Designing an antibody Fv against a heavy-metal-associated domain

Our target was a heavy-metal-associated domain-containing protein from Pseudomonadota.

Target sequence: MRRRQMQLRLKIDGMHCGGCSRSVQNVLSKVANVDSANVDLATGQAIVTAADTVDAAALIAAVEDAGYDASVLPSQ

Starting Fv, numbered sequentially along each chain: VH: EVQLQQSGPELVKPGASVKVSCKASGYDFTSGGMYWVKQNHGESLEWIAYIVPRDDLSFYNQKFQGKATVTLDKSSSTAFMHLNSLTSEDSAVYYCARKEKHATFWGQGTLVTVSA VL: QAVVTQESALTTSPGETVTLTCRSSTGAVTTSDPANWVQEKPDHLFSGLIGVTSNRAPGVPARFSGSLTGDKAVLTITGAQTEDEAIYFCALWSRGQRVFGGGTKLTVL

Predicted starting complex, target first:
């Protein structure tokens, strides 16, 4: 069965170093139904590639649990 | 200062519903998420749900899907948790808690007692 | 389903160092599994102590420290005080859920 994928963009506040972005990438990657997470320190954004069943609130909770604030950005 | 003021204790009969409120002050209500926690009689803790006011999102512990519904009112900076079809197993202290970087800030708790 | 395990009870004396542990049934606790520590004092007074495994919340005394040791998260109280008598919960992520340990009741005699 072909798995449907989607991308979500998150704005992440409070990242100031490469260690910060790796920490966020790690916690996002552990959320259920996430295929990959790419964190860009310069823009303060993450692009999360996940199954279309992914729970956006769980993504936000994971980032907050890592010590940062997150919100969902509109699709472009 | 961050404050979470919860509604008062509830004494209800089996089969009833209850709505617990959590009024936030001292911070931007939309600047972070809030979760609900149940403290069982044996002092164990279980998370119930996570609500994200900025994005109007919620995420539930599977155990509480169908039992709990969380909502919010941004204009009053208040979160709500509705518990339905109450049984004695639902008798507990319920907390709201706000996550902020390195800290959690907890409400004072709301005792719910389900008695026949 | 993940189970988070803590000591049920520990006893210490004022001035001593005590270590509380937090294990996950799904494997080693790493930097990818941020741990939170919460203190409960009588009656139902909850305070966040440590977030992100090792970061003290504002106002938390320096005697409280969090770390990873071996395969577990650890809360260390260096020079325990009588007011540290409380129940201490840890919380970890497991498959998109926050899981609390059973809590450690610390007695300071």
């Amino acid at each position: 069965m072909r798995r449907r994928q989607m991308q979500l963009r998150l704005k992440i506040d409070g990242m100031h170093c490469g260690g910060c972005s790796r920490s966020v990438q790690n916690v996002l990657s552990k959320v259920a139904n996430v295929d990959s997470a790419n964190v860009d320190l310069a823009t303060g954004q993450a692009i999360v590639t996940a199954a279309d069943t992914v729970d956006a609130a769980a993504l936000i909770a994971a980032v907050e649990d890592a010590g940062y604030d997150a919100s969902v950005l509109p699709s472009q | 200062e961050v404050q979470l003021q919860q509604s008062g204790p509830e004494l209800v009969k089996p089969g009833a519903s209850v709505k617990v409120s959590c009024k936030a002050s001292g911070y931007d209500f939309t600047s972070g998420g809030m979760y609900w926690v149940k403290q069982n009689h044996g002092e164990s803790l279980e998370w119930i749900a996570y609500i994200v006011p900025r994005d109007d999102l919620s995420f539930y512990n599977q155990k509480f899907q169908g039992k709990a519904t969380v909502t919010l009112d941004k204009s009053s900076s208040t979160a709500f948790m509705h518990l339905n079809s109450l049984t004695s197993e639902d008798s507990a202290v319920y907390y709201c808690a706000r996550k902020e970087k390195h800290a959690t800030f907890w409400g004072q708790g709301t005792l719910v007692t389900v008695s026949a | 389903q993940a189970v988070v395990t803590q000591e049920s009870a520990l006893t210490t004396s004022p001035g001593e160092t005590v270590t509380l542990t937090c294990r996950s049934s799904t494997g080693a606790v790493t930097t990818s599994d941020p741990a939170n520590w919460v203190q409960e004092k009588p009656d139902h007074l909850f305070s966040g102590l440590i977030g992100v495994t090792s970061n003290r919340a504002p106002g938390v005394p320096a005697r409280f420290s969090g770390s990873l040791t071996g395969d577990k998260a650890v809360l260390t109280i260096t020079g325990a005080q009588t007011e540290d008598e409380a129940i201490y919960f840890c919380a970890l992520w497991s498959r998109g859920q926050r899981v609390f340990g059973g809590g450690t009741k610390l007695t300071v005699l």

Every structure and outcome here came from a prediction, and none was confirmed by experiment.

Step 1. We began with heavy-chain G33E, in CDR-H1, where the glycine made a backbone hydrogen bond to target Glu64. For this variant, predicted binding deteriorated sharply. The model could no longer place the antibody with confidence, so we had no new contacts to read. The likely trouble was a long, acidic side chain arriving where there had been none, right beside a target carboxylate. The starting design remained the parent sequence, the best so far and the base for the next swap.

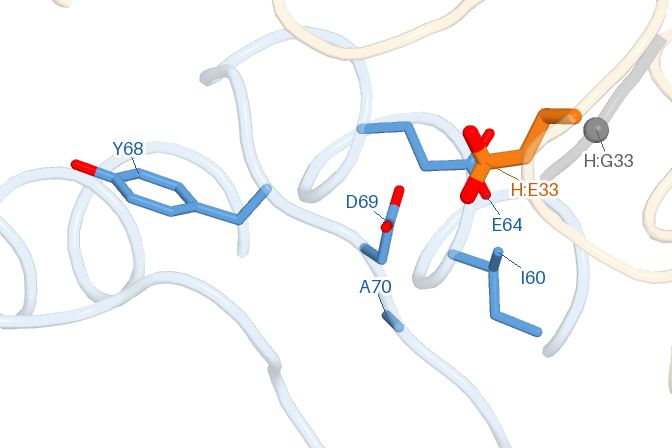
Heavy-chain G33E laid onto the parent's pose near target Ile60, Glu64 and Tyr68, with the old side chain gray, the new one orange and target residues blue. Dashes in these pictures mark polar contacts in a single prediction; the text counts only contacts that most of the models share.

Step 2. Next came heavy-chain F59V with light-chain V52A. Heavy-chain Phe59, in CDR-H2, lay against target Asp55, Ala57 and Ala58, while light-chain Val52, in CDR-L2, rested on target Ala66. The change helped predicted binding, and both swaps entered the parent sequence. Val59 still reached target Asp55 and Ala57, and Ala52 still met Ala66. Elsewhere, heavy-chain Tyr35 gained a hydrogen bond to target Asp65, light-chain Ser32 reached target Asn26, and light-chain Pro34 reached target Ala66. Smaller side chains may have let the antibody settle closer to these alanine-rich helices, though we could not credit either swap alone.

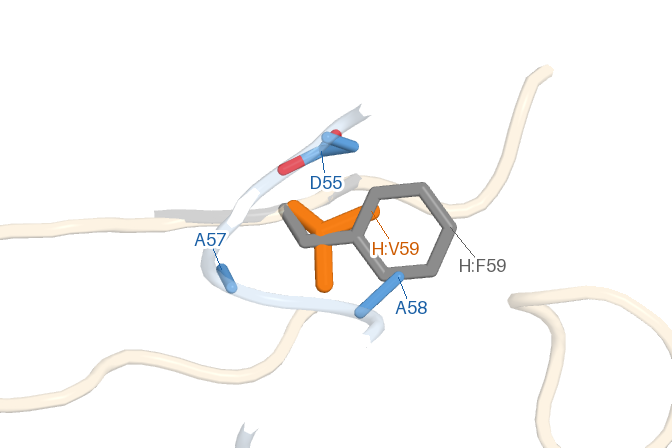
Heavy-chain F59V with target Asp55, Ala57 and Ala58.

Step 3. We then tried heavy-chain L57S/H102Y. Leu57, in CDR-H2, touched target Ala56 and Ala57, and His102, in CDR-H3, had no lasting contact. With the pair installed, the design was predicted to be a superior binder, and it became the parent sequence. Ser57 hydrogen-bonded to the backbone of target Ala57, and Tyr102 just grazed target Gly67. Backbone amides at the start of a helix often lack partners, so a small hydroxyl plausibly suited this spot, although the tyrosine may have contributed too. The gain came even though heavy-chain Gly33 and Tyr35 lost their hydrogen bonds and heavy-chain Asp55 left target Ser71.

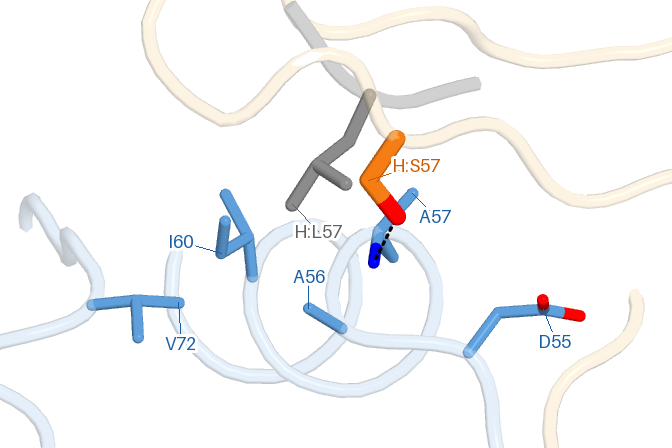
Heavy-chain L57S with target Asp55, Ala56, Ala57, Ile60 and Val72.

Step 4. Here we combined heavy-chain S58A with light-chain G96P. Ser58, in CDR-H2, only brushed target Asp55 and Ala57, and Gly96, in CDR-L3, brushed target Lys30, Val31 and Ala32. Per the model, the pair greatly impaired recognition of the target, and we kept the parent sequence. Ala58 made the same faint contacts, while Pro96 grazed only Ala32. Light-chain Arg95 picked up target Lys30, but light-chain Trp93 lost target Ala58 and heavy-chain Asp55 lost its packing against target Val72. Proline may have forced CDR-L3 out of a shape that glycine allowed, but the missing serine hydroxyl could also have mattered.

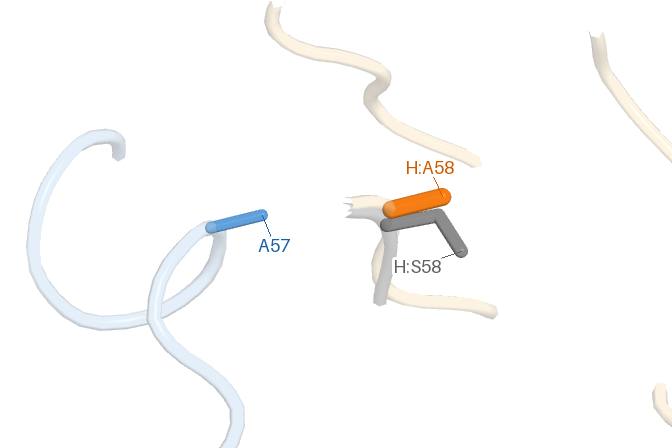
Heavy-chain S58A with target Ala57.

Step 5. Light-chain P34K replaced a CDR-L1 proline that nestled against target Val27, Asp65 and Ala66. For this variant, modelled binding fell steeply, and the swap was dropped. No reliable pose emerged. One might have hoped for a salt bridge to target Asp65, but the compact, nonpolar ring sat where two target helices meet. A long, charged lysine probably did not fit there, and it may also have loosened the loop.

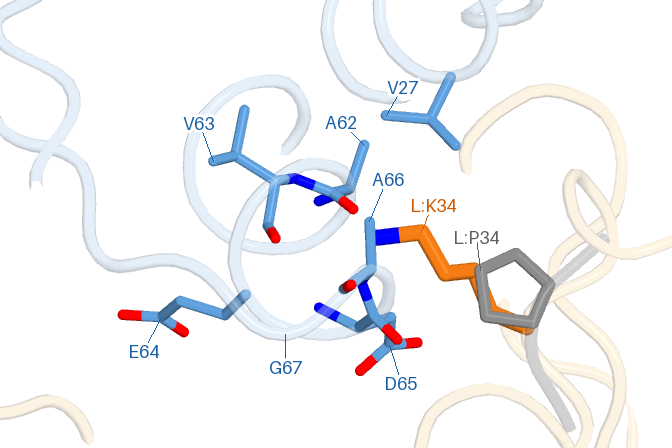
Light-chain P34K laid onto the parent's pose, with target residues including Val27, Asp65 and Ala66.

Step 6. We returned to the CDR-L3 glycine with light-chain G96F, alone this time. Gly96 had only skimmed target Lys30, Val31 and Ala32. The change hurt predicted binding, so the parent sequence stood. Phe96 did pack against target Ala32, and light-chain Arg95 gained both packing and a backbone-to-backbone hydrogen bond with that same residue. However, light-chain Trp93 lost target Ala62, and heavy-chain Asp55 again lost its packing with target Val72. Together with the proline variant, this suggested that replacing the glycine shifted the antibody, trading established contacts for new ones at the rim.

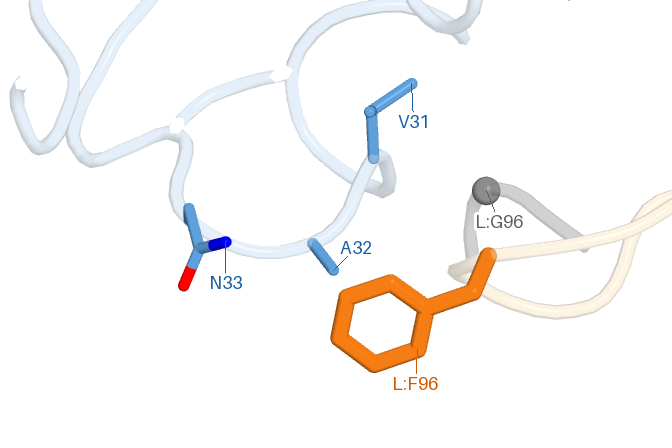
Light-chain G96F with target Val31, Ala32 and Asn33.

Step 7. Heavy-chain S57L/V59F put two starting residues back into CDR-H2. Ser57 had been hydrogen-bonded to the backbone of target Ala57, and Val59 now lay against target Ala57 and Ala58. With these swaps installed, the design was expected to be an inferior binder, and we did not keep them. Leu57 and Phe59 recovered their original contacts, but the serine's hydrogen bond was gone. Because heavy-chain Tyr102 and light-chain Ala52 stayed in place, the comparison showed that the smaller CDR-H2 pair had value of its own in the predictions. It did not tell us which member mattered more.

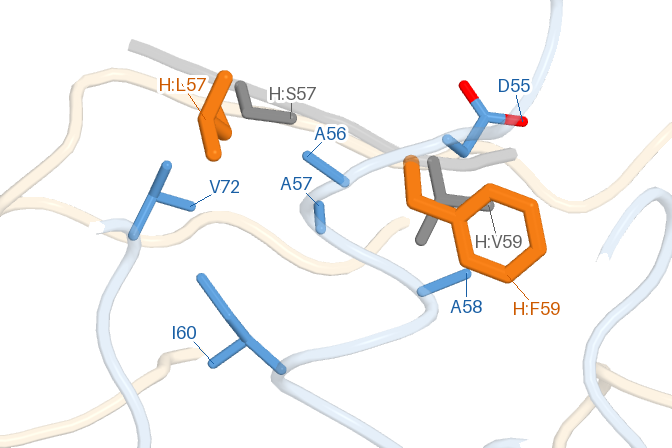
Heavy-chain S57L/V59F with target residues including Asp55, Ala56, Ala57 and Ala58.

Step 8. Light-chain T30V exchanged a hydroxyl for a methyl group in CDR-L1, where the threonine made only glancing contact with target Lys30. Per the model, recognition of the target stayed essentially intact. Val30 grazed the same lysine, and light-chain Ser32 gained a hydrogen bond to it. A side chain of similar shape at the edge of the interface presumably had little to disturb. With no clear gain, the parent sequence kept its threonine.

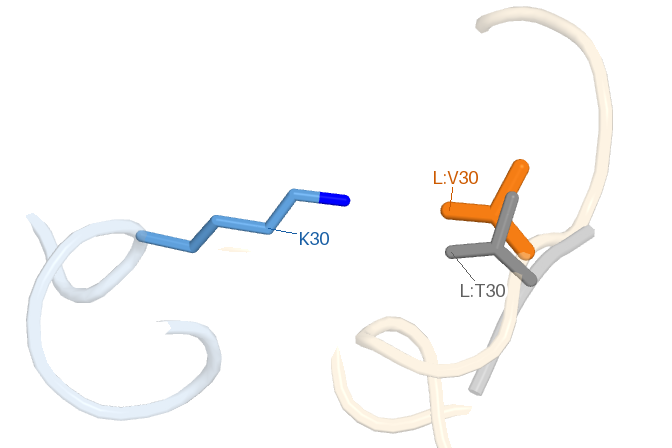
Light-chain T30V with target Lys30.

Step 9. Heavy-chain R54E/S57D brought two acids into CDR-H2. Arg54 had been brushing target Ser71, and Ser57 held its hydrogen bond to the backbone of target Ala57. For this variant, predicted binding deteriorated badly, and both swaps were set aside. Glu54 skimmed target Ile60, Ala70 and Ser71, and Asp57 hydrogen-bonded to the backbone of both Ala56 and Ala57, while heavy-chain Asp55 lost its packing with target Val72. So extra hydrogen bonding was not enough. The loop was already acidic and faced a surface carrying target Asp55 and Glu64, which made charge repulsion a reasonable guess.

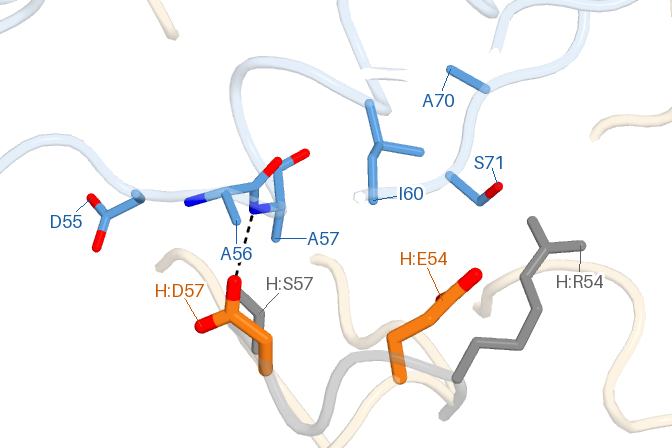
Heavy-chain R54E/S57D with target Asp55, Ala56, Ala57, Ile60, Ala70 and Ser71.

Step 10. Light-chain R95H/R98G removed two arginines from CDR-L3. Arg95 lightly touched target Lys30, Val31 and Ala32, while Arg98 formed a salt bridge with target Asp65. The change severely hurt predicted binding, leaving the parent sequence in place. The model found no dependable arrangement for the complex. Losing the salt bridge was the most obvious explanation, but the swaps came together, and either might have altered the loop's shape.

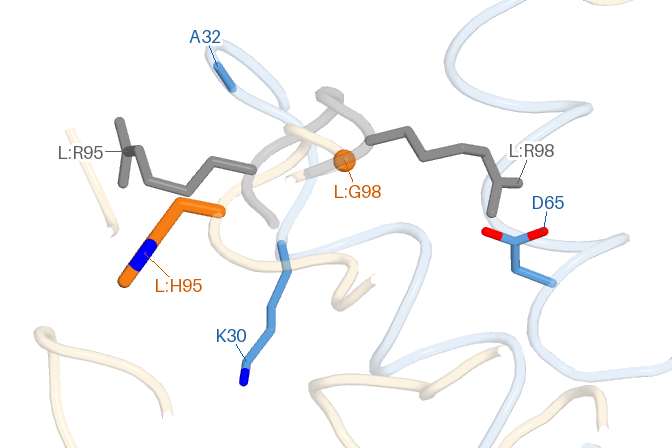
Light-chain R95H/R98G laid onto the parent's pose, with target Lys30, Ala32 and Asp65.

Step 11. We stayed in CDR-L3 for light-chain W93R. The tryptophan spread across target Ala58, Ala61, Ala62 and Asp65, along one face of a helix. With arginine installed, the design was predicted to be a far inferior binder, and we discarded it. Again the pose was too uncertain to interpret. Alanines leave a flat, nonpolar patch that a broad ring covers well. A flexible, charged side chain probably could not substitute, even with an aspartate close by.

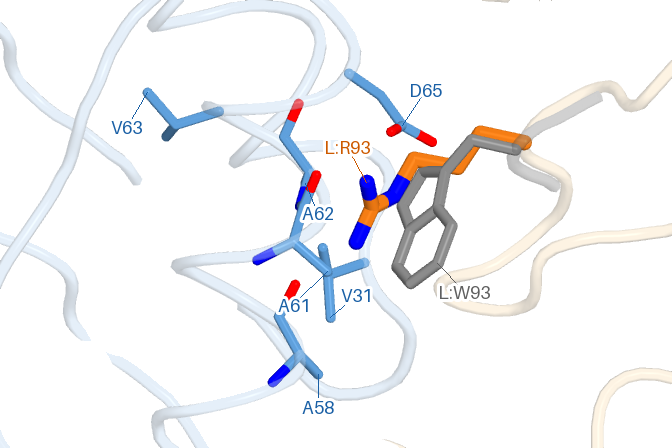
Light-chain W93R laid onto the parent's pose, with target residues including Ala58, Ala61, Ala62 and Asp65.

Step 12. Light-chain P34K/G96N altered both the proline resting on target Val27, Asp65 and Ala66 and the glycine near target Lys30, Val31 and Ala32. Per the model, this strongly impaired recognition, and the parent sequence was unchanged. The complex had no trustworthy pose. P34K had done the same on its own, so all we learned about Asn96 was that it did not rescue the lysine.

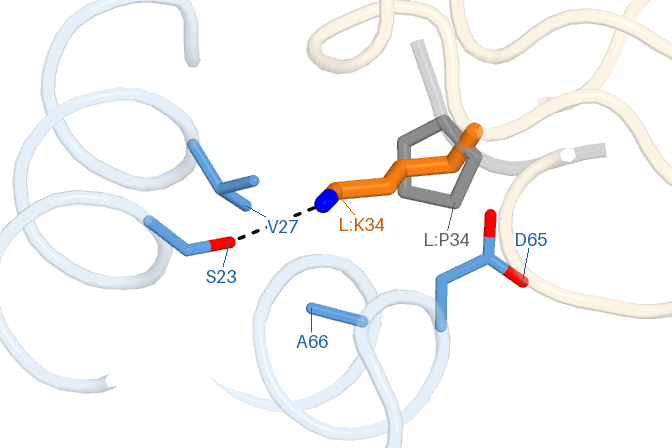
Light-chain P34K with target Ser23, Val27, Asp65 and Ala66.

Step 13. Heavy-chain D55E lengthened a CDR-H2 side chain by one methylene. The aspartate had touched target Val72, on a strand, and hydrogen-bonded to its backbone. For this variant, predicted binding improved, and Glu55 joined the parent sequence. The glutamate kept both interactions and also lay against target Ile60, although light-chain Trp93 let go of target Ala58. Here a single swap could take the credit. The extra reach probably added nonpolar contact while preserving the hydrogen bond and the charge.

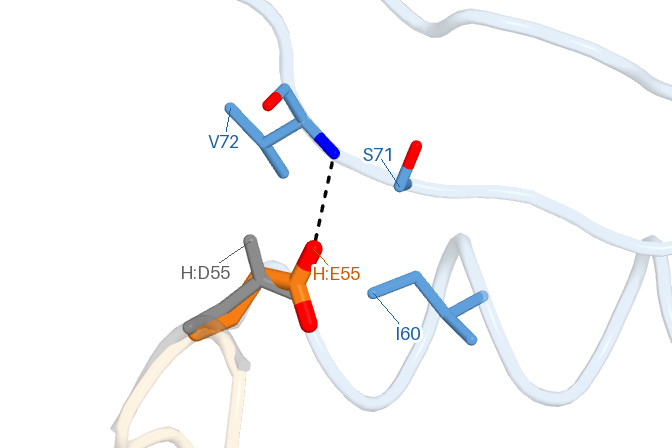
Heavy-chain D55E with target Ile60, Ser71 and Val72.

Step 14. Light-chain D33E/A52I enlarged two side chains. Asp33, in CDR-L1, formed a salt bridge with target Lys30, and Ala52 sat against target Ala66. The change hurt predicted binding a great deal, and neither swap was kept. Glu33 retained the salt bridge, and Ile52 touched target Ala66 and Gly67. But light-chain Pro34 lost target Ala66, and light-chain Trp93 gained target Val27 while losing Ala61. The added bulk may have nudged the light chain out of position. That fitted the earlier gain when position 52 shrank, though this position was never changed alone.

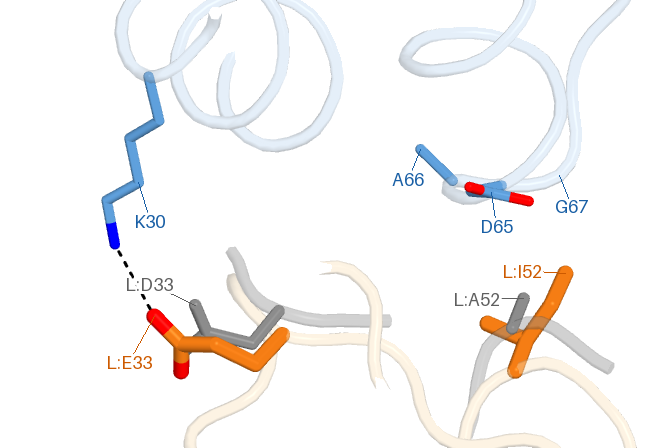
Light-chain D33E/A52I with target Lys30, Asp65, Ala66 and Gly67.

Step 15. We paired heavy-chain E55Y with light-chain T31E. Glu55 contacted target Ile60 and Val72, including the backbone hydrogen bond, and Thr31, in CDR-L1, just reached target Val27. With both installed, the design was expected to be a much poorer binder, so the parent sequence held. Tyr55 reproduced the glutamate's contacts, while Glu31 found no stable partner. Heavy-chain Ser57 lost its packing with target Ala57, and heavy-chain Lys99 lost its packing with target Asp65. Bulk at one site or charge at the other might have been responsible; the contacts did not account for so large a drop.

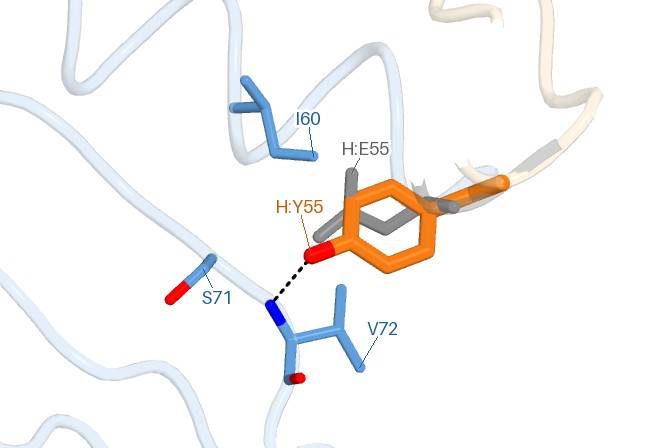
Heavy-chain E55Y with target Ile60, Ser71 and Val72.

Step 16. Heavy-chain Y50L came with light-chain N36H. Tyr50, in CDR-H2, lay on target Ala61 and hydrogen-bonded to Glu64, while Asn36, in CDR-L1, grazed target Asp65. Per the model, the pair markedly impaired recognition, and we retained the parent sequence. Leu50 touched only target Ala57, and His36 pressed against target Asp65. Leucine could not supply the tyrosine's hydrogen bond, a likely cost, though the histidine may also have crowded the aspartate.

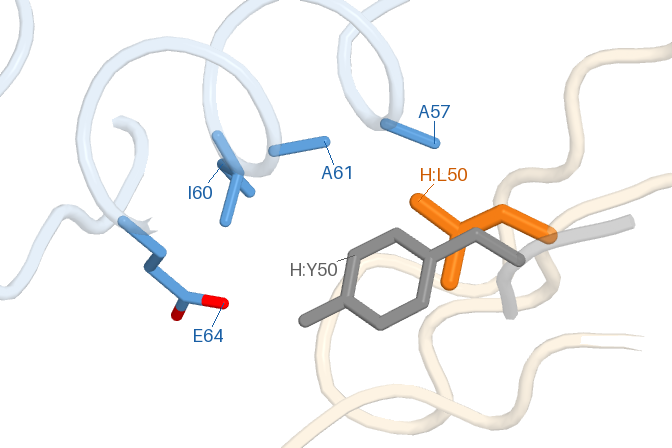
Heavy-chain Y50L with target Ala57, Ile60, Ala61 and Glu64.

The best design overall was therefore the one from step 13, carrying heavy-chain D55E/L57S/F59V/H102Y and light-chain V52A. Its modelled interface was confident, and it was predicted to bind far better than the starting Fv.

Final sequence: VH: EVQLQQSGPELVKPGASVKVSCKASGYDFTSGGMYWVKQNHGESLEWIAYIVPREDSSVYNQKFQGKATVTLDKSSSTAFMHLNSLTSEDSAVYYCARKEKYATFWGQGTLVTVSA VL: QAVVTQESALTTSPGETVTLTCRSSTGAVTTSDPANWVQEKPDHLFSGLIGATSNRAPGVPARFSGSLTGDKAVLTITGAQTEDEAIYFCALWSRGQRVFGGGTKLTVL

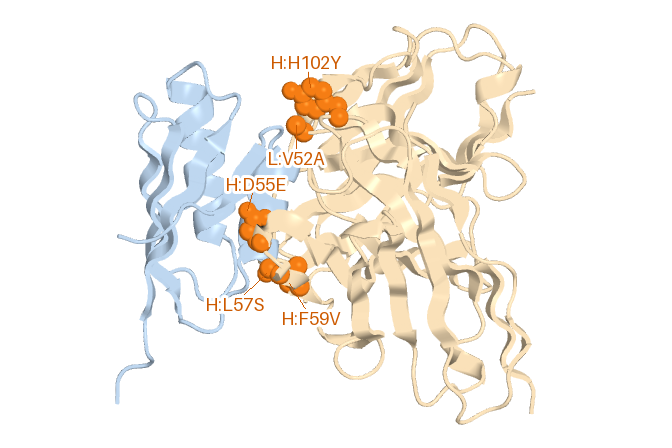
The whole final complex, with the target pale blue, the binder pale orange and side chains that differ from the start as orange spheres.

So what did this target want? The predictions favored a close fit to the helix running from target Ala56 to Ala66. Light-chain Trp93 supplied a broad ring over its alanines, light-chain Pro34 a compact nonpolar contact, and heavy-chain Tyr50 a ring with a hydroxyl for target Glu64. Heavy-chain Lys99 and light-chain Arg98 paired with target Asp65, and light-chain Asp33 with target Lys30, although none of these charges was tested alone.

Around that core, the predictions favored small side chains: serine and valine at heavy-chain 57 and 59, glycine at heavy-chain 33 and light-chain 96, and, less certainly, alanine at light-chain 52. Extra length paid off at heavy-chain 55, where glutamate reached both target Ile60 and the Val72 backbone. The predictions argued against extra acids facing the acidic helix, long cationic residues in place of light-chain Pro34 or Trp93, and bulk that gained rim contacts at the expense of the core.